Side-chain swaps in a minibinder against a Rotaria ADP-ribosyltransferase

The starting design is a 65-residue minibinder that lays two helices and their connecting loop against an NAD(P)(+)--arginine ADP-ribosyltransferase from Rotaria. All structures and effects on binding described here are computed predictions, not measurements.

Target sequence: MTKAVWHWNSNLNPWCPKQEPQWTKYSDIENEIIEKAYQNHQNYVELDLYWIDLEHKVQKKKSNYNKQRPIKRILIENENNLREERFFIPPKLSKTFSSYSIHHSDFINEWIKRNFHIIHDIKKIVQNAIDGIIHEGHLLEQDNEAKWLGNKLIQFENSTQEEINECCVHLYTRESFLYKLLNKTLREDDMSKVDTLGSFAYLLYESSSNLKKHLYQGVVYRGAKLESDMIDDYKKALNDGCRSWSGFTSTSRNRRKAEKFGNILFIIDILRSNTAIDVSSLSEYPSEQEVLIGAGWNFSINNIEFDHNGKQIIYIKQD

Starting binder: GFEEIREEGYRIFARLTSPENRTRESYKKALYILDSYKELYQRYLDGEDLEIIRKDLEKVAKEVQ

Predicted starting complex, target first:
């Protein structure tokens, strides 16, 4: 199967004939917007920071139309369409150890407390999630991405809880601001975003309860790039009780794909039956064989070693 | 009315998730009270007798002490 993927020329000087062209993908949402316009035979399409001229195959910066870059459309086999950033979280974003001995997310628990009066009303929760996505997208100057995400979610406001959760998982797997901001918010415990991102976080959080056919137990893998001070934090936690990651954690069942990224390989043994879901059939990137670990679940660090190439391997047991 | 039942469910959930009560067991109990409350709310919407619902919440509250 193939997917049309739009790219822009990312060279410092995109018009220099002496340089080999470098092509950078648009985000998943930008790609959907451009491809829809292309299929509808439109000559022009608006993104947040750029206009896309489909007739002449250029992007034009809104703040300065003289700043133009070539674009192109490439058909890519799905198995070659991988995301480095998703499985290769910067140390600041993935380094928080919890001193808790339990699974929890203070952010999600605070949302539940504030919204206990509507917790049964899934339609209201979906509406609040849409409003929150729109609000946060506006603050990031990504109104078109936020509108796209909201338009997808609204289609399910009268659907079953399972269908709503599937939609939320799918939207989470898209390369957009949403999963990045959500996980940053959770890792930082940013309570100022409870009233905007909390509804979506809750819908995603309860996916392991509602998507029973996706429940996963077994070994999964995750690459990471950790600075030495964060590696020391993991060493201090070795055989020293429980820790957690406050955000949602993307992993892969495929070791080879996971170990390509970063200076660390996490080998995670998921022993609990209700903490992780196999999202490969819901993901825009099924070849990644993604397993999503829910926010705030406890784990222990049982071993740390080096492989023959000097890459650190951290063994985690989630029970 | 049902507002009293909601407030009791909220109070139990808030206690079980407070910083000083963060244990594996209190978290399991917090999820249990949340699921129980959602079921009781649905029964209320279905027209069940409020005293029956209140008694069932009291049973759940005792289980999570």
């Amino acid at each position: 199967m193939t997917k049309a993927v739009w790219h822009w020329n990312s060279n410092l000087n995109p018009w220099c004939p002496k340089q080999e062209p470098q092509w950078t993908k648009y985000s998943d949402i930008e790609n959907e917007i451009i491809e829809k316009a292309y299929q509808n035979h439109q000559n022009y399409v608006e993104l947040d920071l750029y206009w896309i001229d489909l007739e002449h195959k250029v992007q034009k910066k809104k703040s300065n139309y003289n700043k133009q870059r070539p674009i192109k459309r490439i058909l890519i086999e799905n198995e070659n369409n991988l995301r480095e950033e998703r499985f290769f979280i910067p140390p600041k974003l993935s380094k928080t150890f919890s001193s808790y001995s339990i699974h929890h997310s203070d952010f999600i628990n605070e949302w539940i407390k504030r919204n206990f009066h509507i917790i049964h009303d899934i339609k209201k929760i979906v509406q609040n999630a849409i409003d929150g996505i729109i609000h946060e997208g506006h603050l990031l100057e990504q109104d078109n991405e936020a509108k796209w995400l909201g338009n997808k979610l609204i289609q399910f406001e009268n659907s079953t809880q399972e269908e709503i959760n599937e939609c939320c998982v799918h939207l989470y797997t898209r390369e957009s601001f949403l999963y990045k901001l959500l996980n940053k918010t959770l890792r930082e415990d940013d309570m100022s975003k409870v009233d905007t991102l909390g509804s979506f976080a809750y819908l995603l959080y309860e996916s392991s309860s509602n998507l029973k056919k996706h429940l996963y137990q077994g070994v999964v893998y995750r690459g990471a790039k950790l600075e030495s001070d964060m590696i020391d934090d993991y060493k201090k936690a070795l055989n020293d009780g429980c820790r957690s990651w406050s955000g949602f954690t993307s992993t892969s069942r495929n070791r080879r794909k996971a170990e390509k990224f970063g200076n660390i390989l996490f080998i995670i043994d998921i022993l609990r039956s209700n903490t992780a879901i196999d999202v490969s059939s819901l993901s825009e990137y099924p070849s990644e064989q993604e397993v999503l670990i829910g926010a705030g679940w406890n784990f222990s660090i049982n071993n740390i070693e080096f492989d023959h190439n000097g890459k650190q391997i951290i063994y985690i047991k989630q029970d | 009315g049902f507002e009293e039942i909601r407030e009791e469910g909220y109070r139990i959930f808030a206690r079980l998730t407070s910083p000083e009560n963060r244990t594996r067991e209190s978290y399991k109990k917090a999820l249990y009270i949340l699921d129980s409350y959602k079921e009781l709310y649905q029964r209320y919407l279905d027209g069940e007798d409020l005293e029956i619902i209140r008694k069932d919440l009291e049973k759940v509250a005792k289980e999570v002490q």

On the binder's first helix, Arg6, Tyr10, Phe13 and Thr17 cover target Asn109, Ile112, Lys113, Phe116 and His117. Arg22, in the loop, forms a salt bridge with target Asp106. Along the second helix, Tyr27, Leu34, Tyr37 and Tyr41 follow the target from His103 to His120, while Lys38 reaches target Tyr202 and Glu206. Binder Arg24 and Lys28 sit near the similarly charged target Arg272.

The first design swaps Ala14 to Tyr on the first helix, and the modelled interface deteriorates. Alanine only grazes target Lys113, and with tyrosine the binder cannot be placed reliably. The ring may be too bulky here, and the start remains the parent sequence.

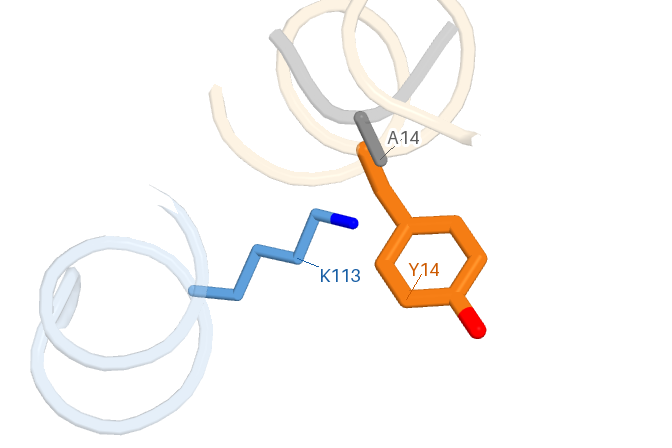
Ala14 to Tyr beside target Lys113, with the old side chain gray, the new one orange and the target blue. Each close-up shows one of several predicted models, with close polar atoms joined by dashes; the text follows the consensus of the predictions, so the two can differ.

Leu31 to Phe, Leu34 to Val and Gln42 to Met, all on the second helix, together score below the parent. Leu31 brushes target Tyr205, Leu34 rests on target Ile112 and Ile119, and Gln42 has no lasting partner. The variant's position is uncertain, and no single swap can be blamed.

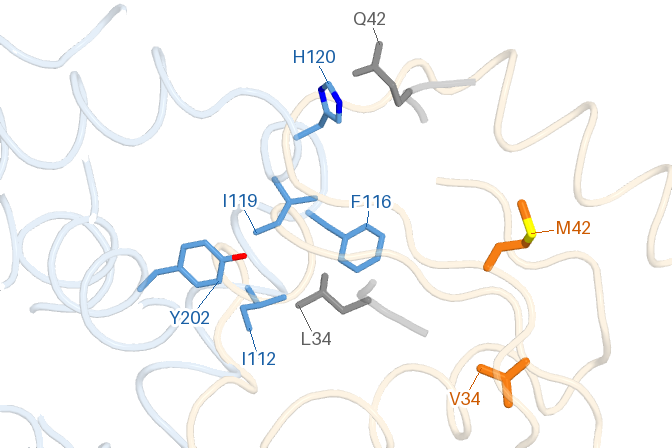
Leu34 to Val and Gln42 to Met, overlaid on the parent's pose, with target Ile112, Phe116, Ile119 and His120.

With Tyr10 to Leu on the first helix, the modelled interaction gets much stronger. Both side chains lie against target Lys113 and Phe116, so the partners alone do not explain the gain. Perhaps the smaller leucine fits better against the phenyl ring and the lysine's hydrocarbon stem. Leu10 enters the parent sequence.

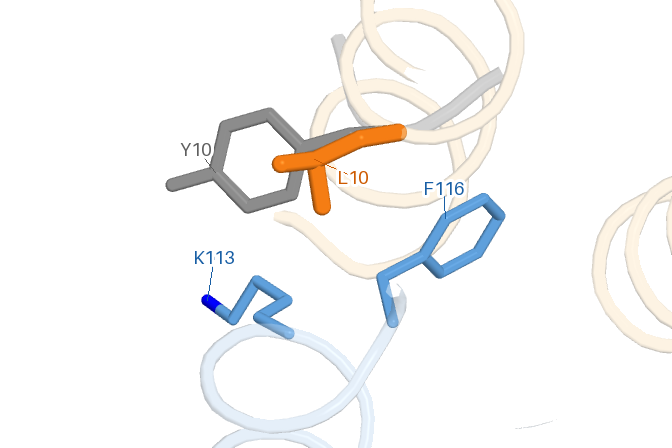
Tyr10 to Leu with target Lys113 and Phe116.

Arg6 to Gln with Lys38 to Leu scores far below this new parent. Position 6 still meets target His117. Leu38 touches target Ile119 and His120 but gives up the lysine's hydrogen bond to Tyr202 and salt bridge to Glu206. Those losses are a plausible cause, though neither swap is isolated, and new contacts from binder Ala14 and Tyr41 do not compensate.

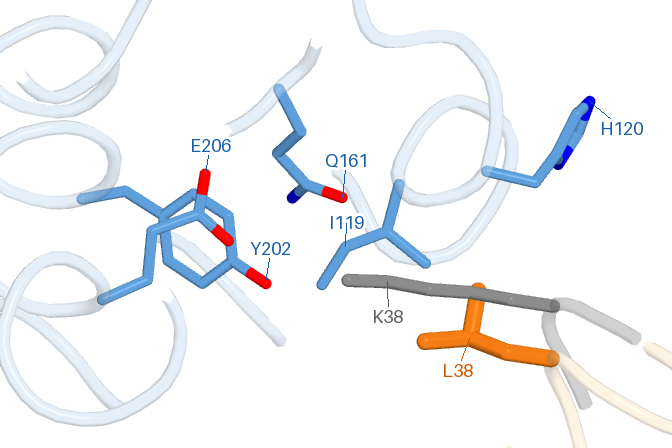
Lys38 to Leu among target Ile119, His120, Tyr202 and Glu206.

Combining Gly9 to Ala on the first helix with Leu34 to His on the second leaves the modelled interface about level. Ala9 and Arg6 settle against target Phe116. His34 keeps target Ile112 but trades Phe116 and Ile119 for a hydrogen bond to Tyr202. Gains and losses may cancel, and neither swap is kept.

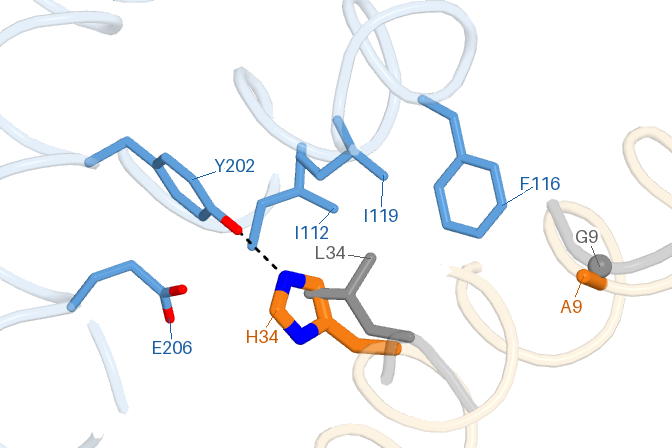
Leu34 to His and Gly9 to Ala with target Ile112, Phe116, Ile119 and Tyr202.

Ala14 to Glu scores about the same as the parent. Glutamate makes fuller contact with target Lys113, but no salt bridge appears despite the opposite charges. The site seems to tolerate a flexible chain better than tyrosine's ring. Alanine stays.

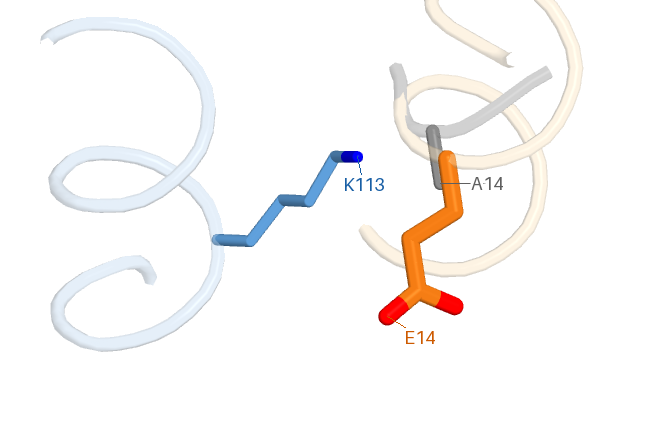
Ala14 to Glu next to target Lys113.

The next design carries Arg24 to Tyr, Tyr41 to Ala and Gln42 to Asn, and the modelled interaction gets far weaker. In the parent, Arg24 lies on target Ile102 and hydrogen-bonds to the backbone of target Asp319, while Tyr41 leans on target His120. The variant has no dependable placement, leaving the cause open among these second-helix swaps.

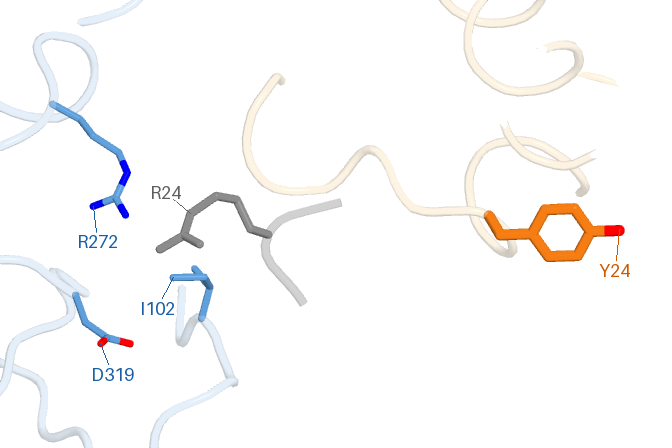
Arg24 to Tyr, overlaid on the parent's pose, with target Ile102, Arg272 and Asp319.

Under Gly9 to Gln, Arg24 to Asn and Tyr37 to Ile, the modelled interface deteriorates sharply. Gln9 and Arg6 gain contact with target Phe116. Asn24 meets target Tyr100 and removes the like-charge pairing with Arg272, but forfeits the bond to Asp319. Ile37 holds target Phe116 without reaching Ile119, and binder Tyr27 loses its hydrogen bond to target Tyr205. Any of these losses could contribute.

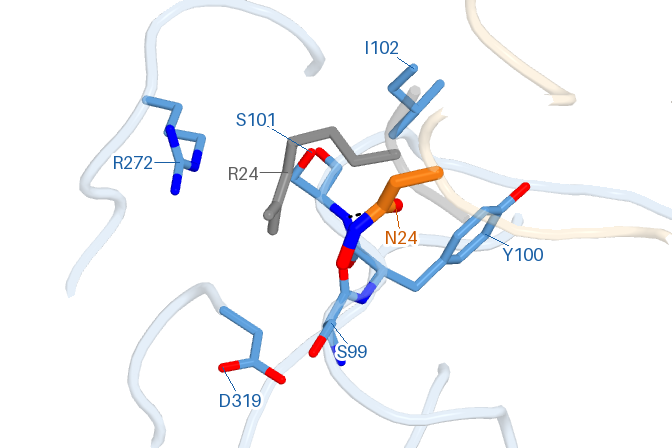
Arg24 to Asn with target Tyr100, Ile102, Arg272 and Asp319.

Arg24 to Val paired with Gln42 to Asn scores far below the parent. Valine sits against target Ser98, and its side chain cannot replace arginine's hydrogen bond. Asn42 finds no regular partner. Binder Ala14 and Tyr27 pick up target Lys113 and Phe97, respectively, without rescuing the design.

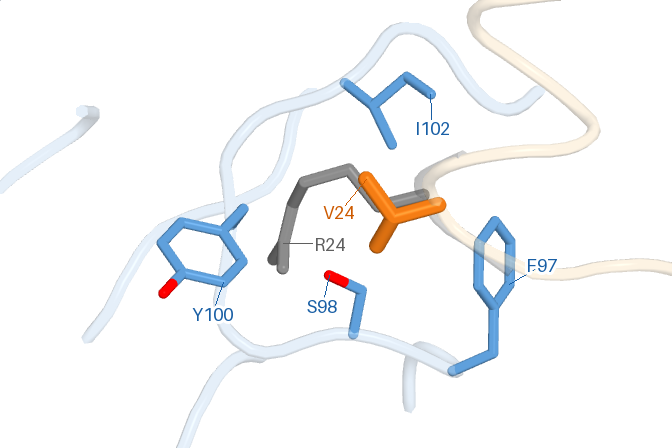
Arg24 to Val, with the parent laid onto the new pose, near target Phe97, Ser98, Tyr100 and Ile102.

Swapping Arg6 to Gly makes the modelled interaction weaker. Arginine rests on target His117, whereas glycine only skims target Phe116. The cost may reflect both the missing side chain and glycine's poor support for a helix.

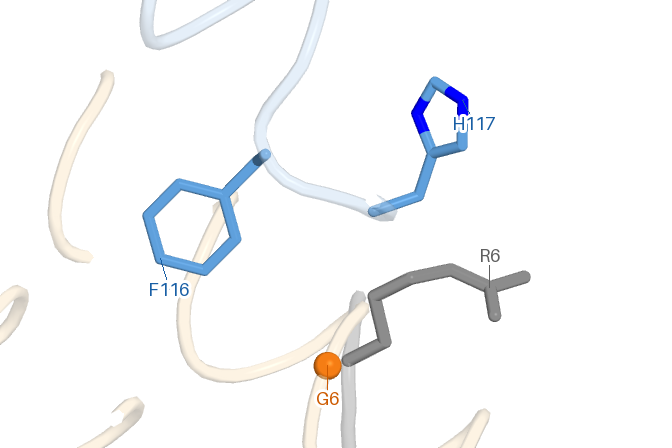
Arg6 to Gly beside target Phe116 and His117.

With Gln42 to Asn alone, the modelled interface deteriorates greatly, and the binder's placement becomes uncertain. Contacts do not explain this, since Gln42 has no persistent hold on the target. Asparagine suits helices less well, but that would not account for the earlier loss in the design containing methionine. This swap could be enough to explain the two other Asn42 results, so they say little about positions 24 and 41.

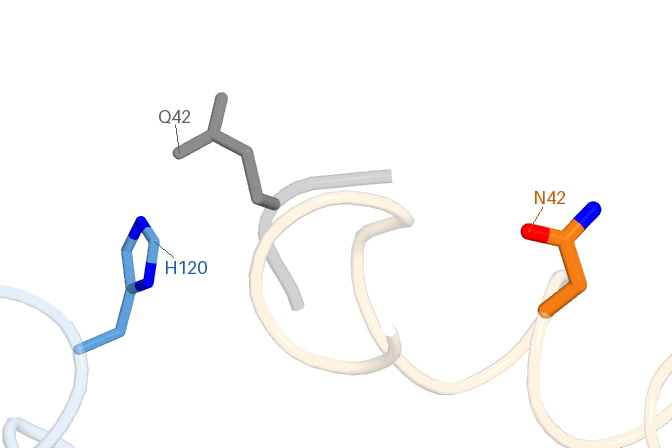
Gln42 to Asn, overlaid on the parent's pose, with target His120.

Thr23 to Ser in the loop, together with Leu31 to Lys, scores above the parent. Position 23 merely shifts a glancing contact from target Ile102 to Tyr100. Where leucine hardly reached target Tyr205, Lys31 forms a salt bridge with target Glu206 and a hydrogen bond to Ser209. These polar links probably drive the gain, although the swaps are not separated and binder Asp35 now lies near the same negative glutamate. Both swaps join Leu10 in the parent sequence.

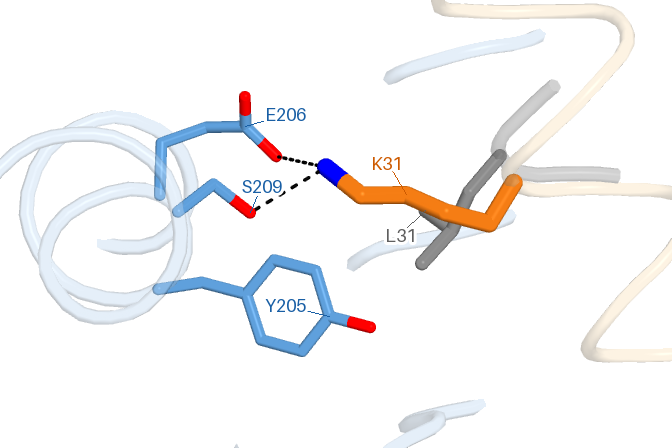
Leu31 to Lys with target Tyr205, Glu206 and Ser209.

When Ser23 to His, Tyr27 to Ser and Tyr41 to Ala come together, the modelled interface improves. His23 lightly touches target Ser99, Ser27 meets target Ser101 instead of His104, and Ala41 still reaches target His120. Binder Phe13 gains target Asn109, while binder Leu34 loses target Phe116. Shedding two large rings may let the helices settle differently, but the credit cannot be divided. All three swaps are carried forward.

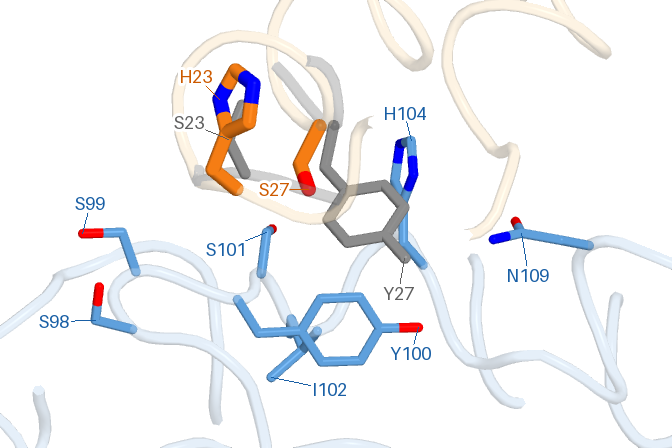
Tyr27 to Ser and Ser23 to His with target Ser99, Tyr100, Ser101 and His104.

Thr17 to Ile, Arg22 to Lys and Ala41 to Asn give a weaker modelled interaction than the updated parent. Ile17 keeps target Asn109 and adds Lys113. Lys22 preserves the contact with target Phe97 and the bridge to Asp106, adding a backbone hydrogen bond with Ser99, and Asn41 hydrogen-bonds to target His120. Binder Leu34 regains target Phe116, while binder Phe13 loses target Asn109. These mostly added contacts offer no clear reason for the decline.

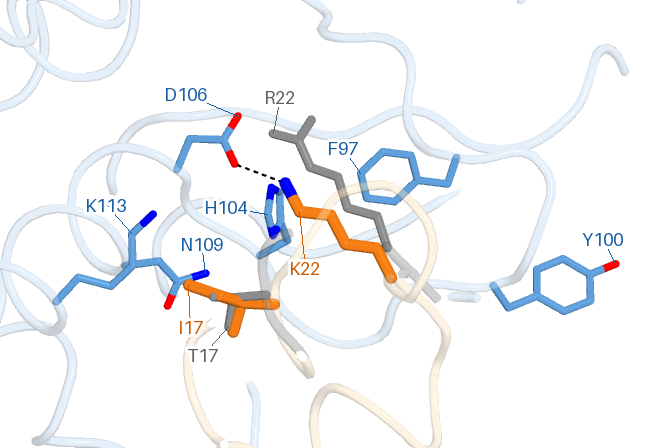
Arg22 to Lys and Thr17 to Ile with target Phe97, Asp106, Asn109 and Lys113.

Leu45 to Val, further along the second helix, leaves the modelled interaction essentially unchanged. Either residue only grazes target His120, which suggests a peripheral site. The parent keeps leucine.

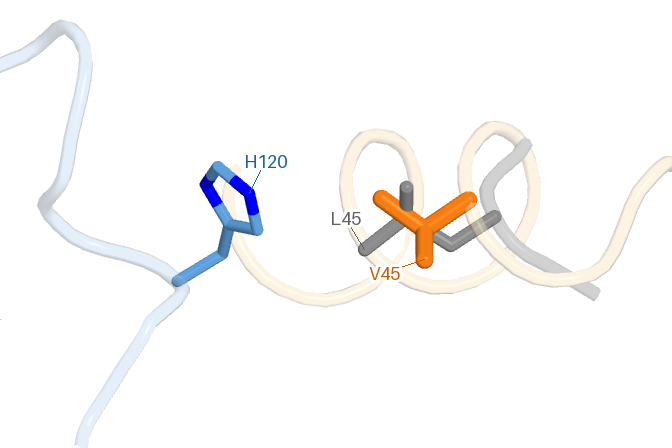
Leu45 to Val near target His120.

Two loop swaps, Pro19 to Gln and His23 to Trp, score far below the parent. Pro19 and His23 make only faint contact with target Phe97 and Ser99, respectively, and the variant cannot be positioned with confidence. Losing proline's rigidity or adding tryptophan's bulk might disturb the loop.

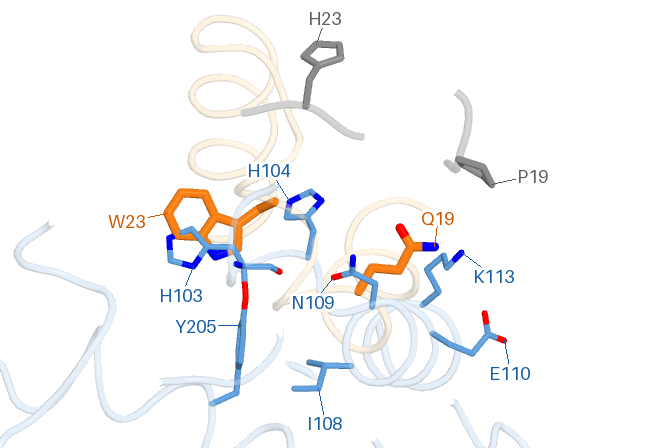
His23 to Trp and Pro19 to Gln, overlaid on the parent's pose, with target His103, His104, Asn109 and Lys113.

The best design overall carries Leu10, His23, Ser27, Lys31 and Ala41. It scores far above the start, and its interface is predicted with confidence.

Final binder: GFEEIREEGLRIFARLTSPENRHRESSKKAKYILDSYKELAQRYLDGEDLEIIRKDLEKVAKEVQ

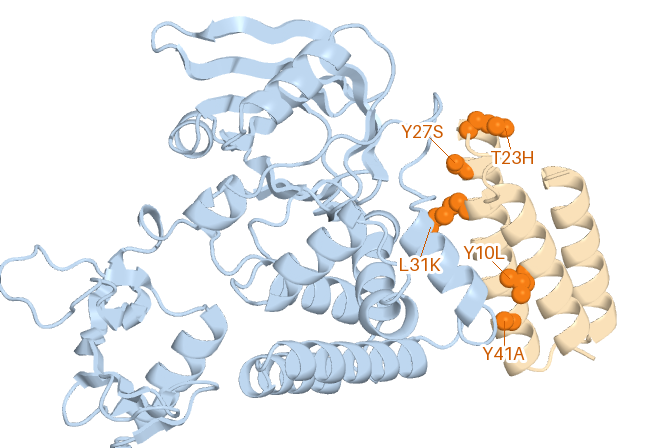
The final complex, with the target pale blue, the binder pale orange and side chains that differ from the start as orange spheres.

Against this target, the predictions favor nonpolar or aromatic side chains at binder positions 10, 13, 34 and 37, covering target Ile112, Lys113, Phe116 and Ile119. Leucine over tyrosine at position 10 is the clearest single gain. Around that patch they favor positive residues with polar partners: binder Arg22 at target Asp106, Lys38 at target Tyr202 and Glu206, and Lys31 at target Ser209, although its bridge to Glu206 is absent from the final model. They also favor keeping binder Arg6, Gln42 and, less certainly, Arg24, with small residues at 27 and 41 alongside His23. The swaps to avoid are Gly at 6, Tyr at 14 and Asn at 42. On the weaker evidence of combined swaps, the predictions also discourage removing the charge at 38, shrinking Tyr37, or replacing Pro19 while adding bulk at 23.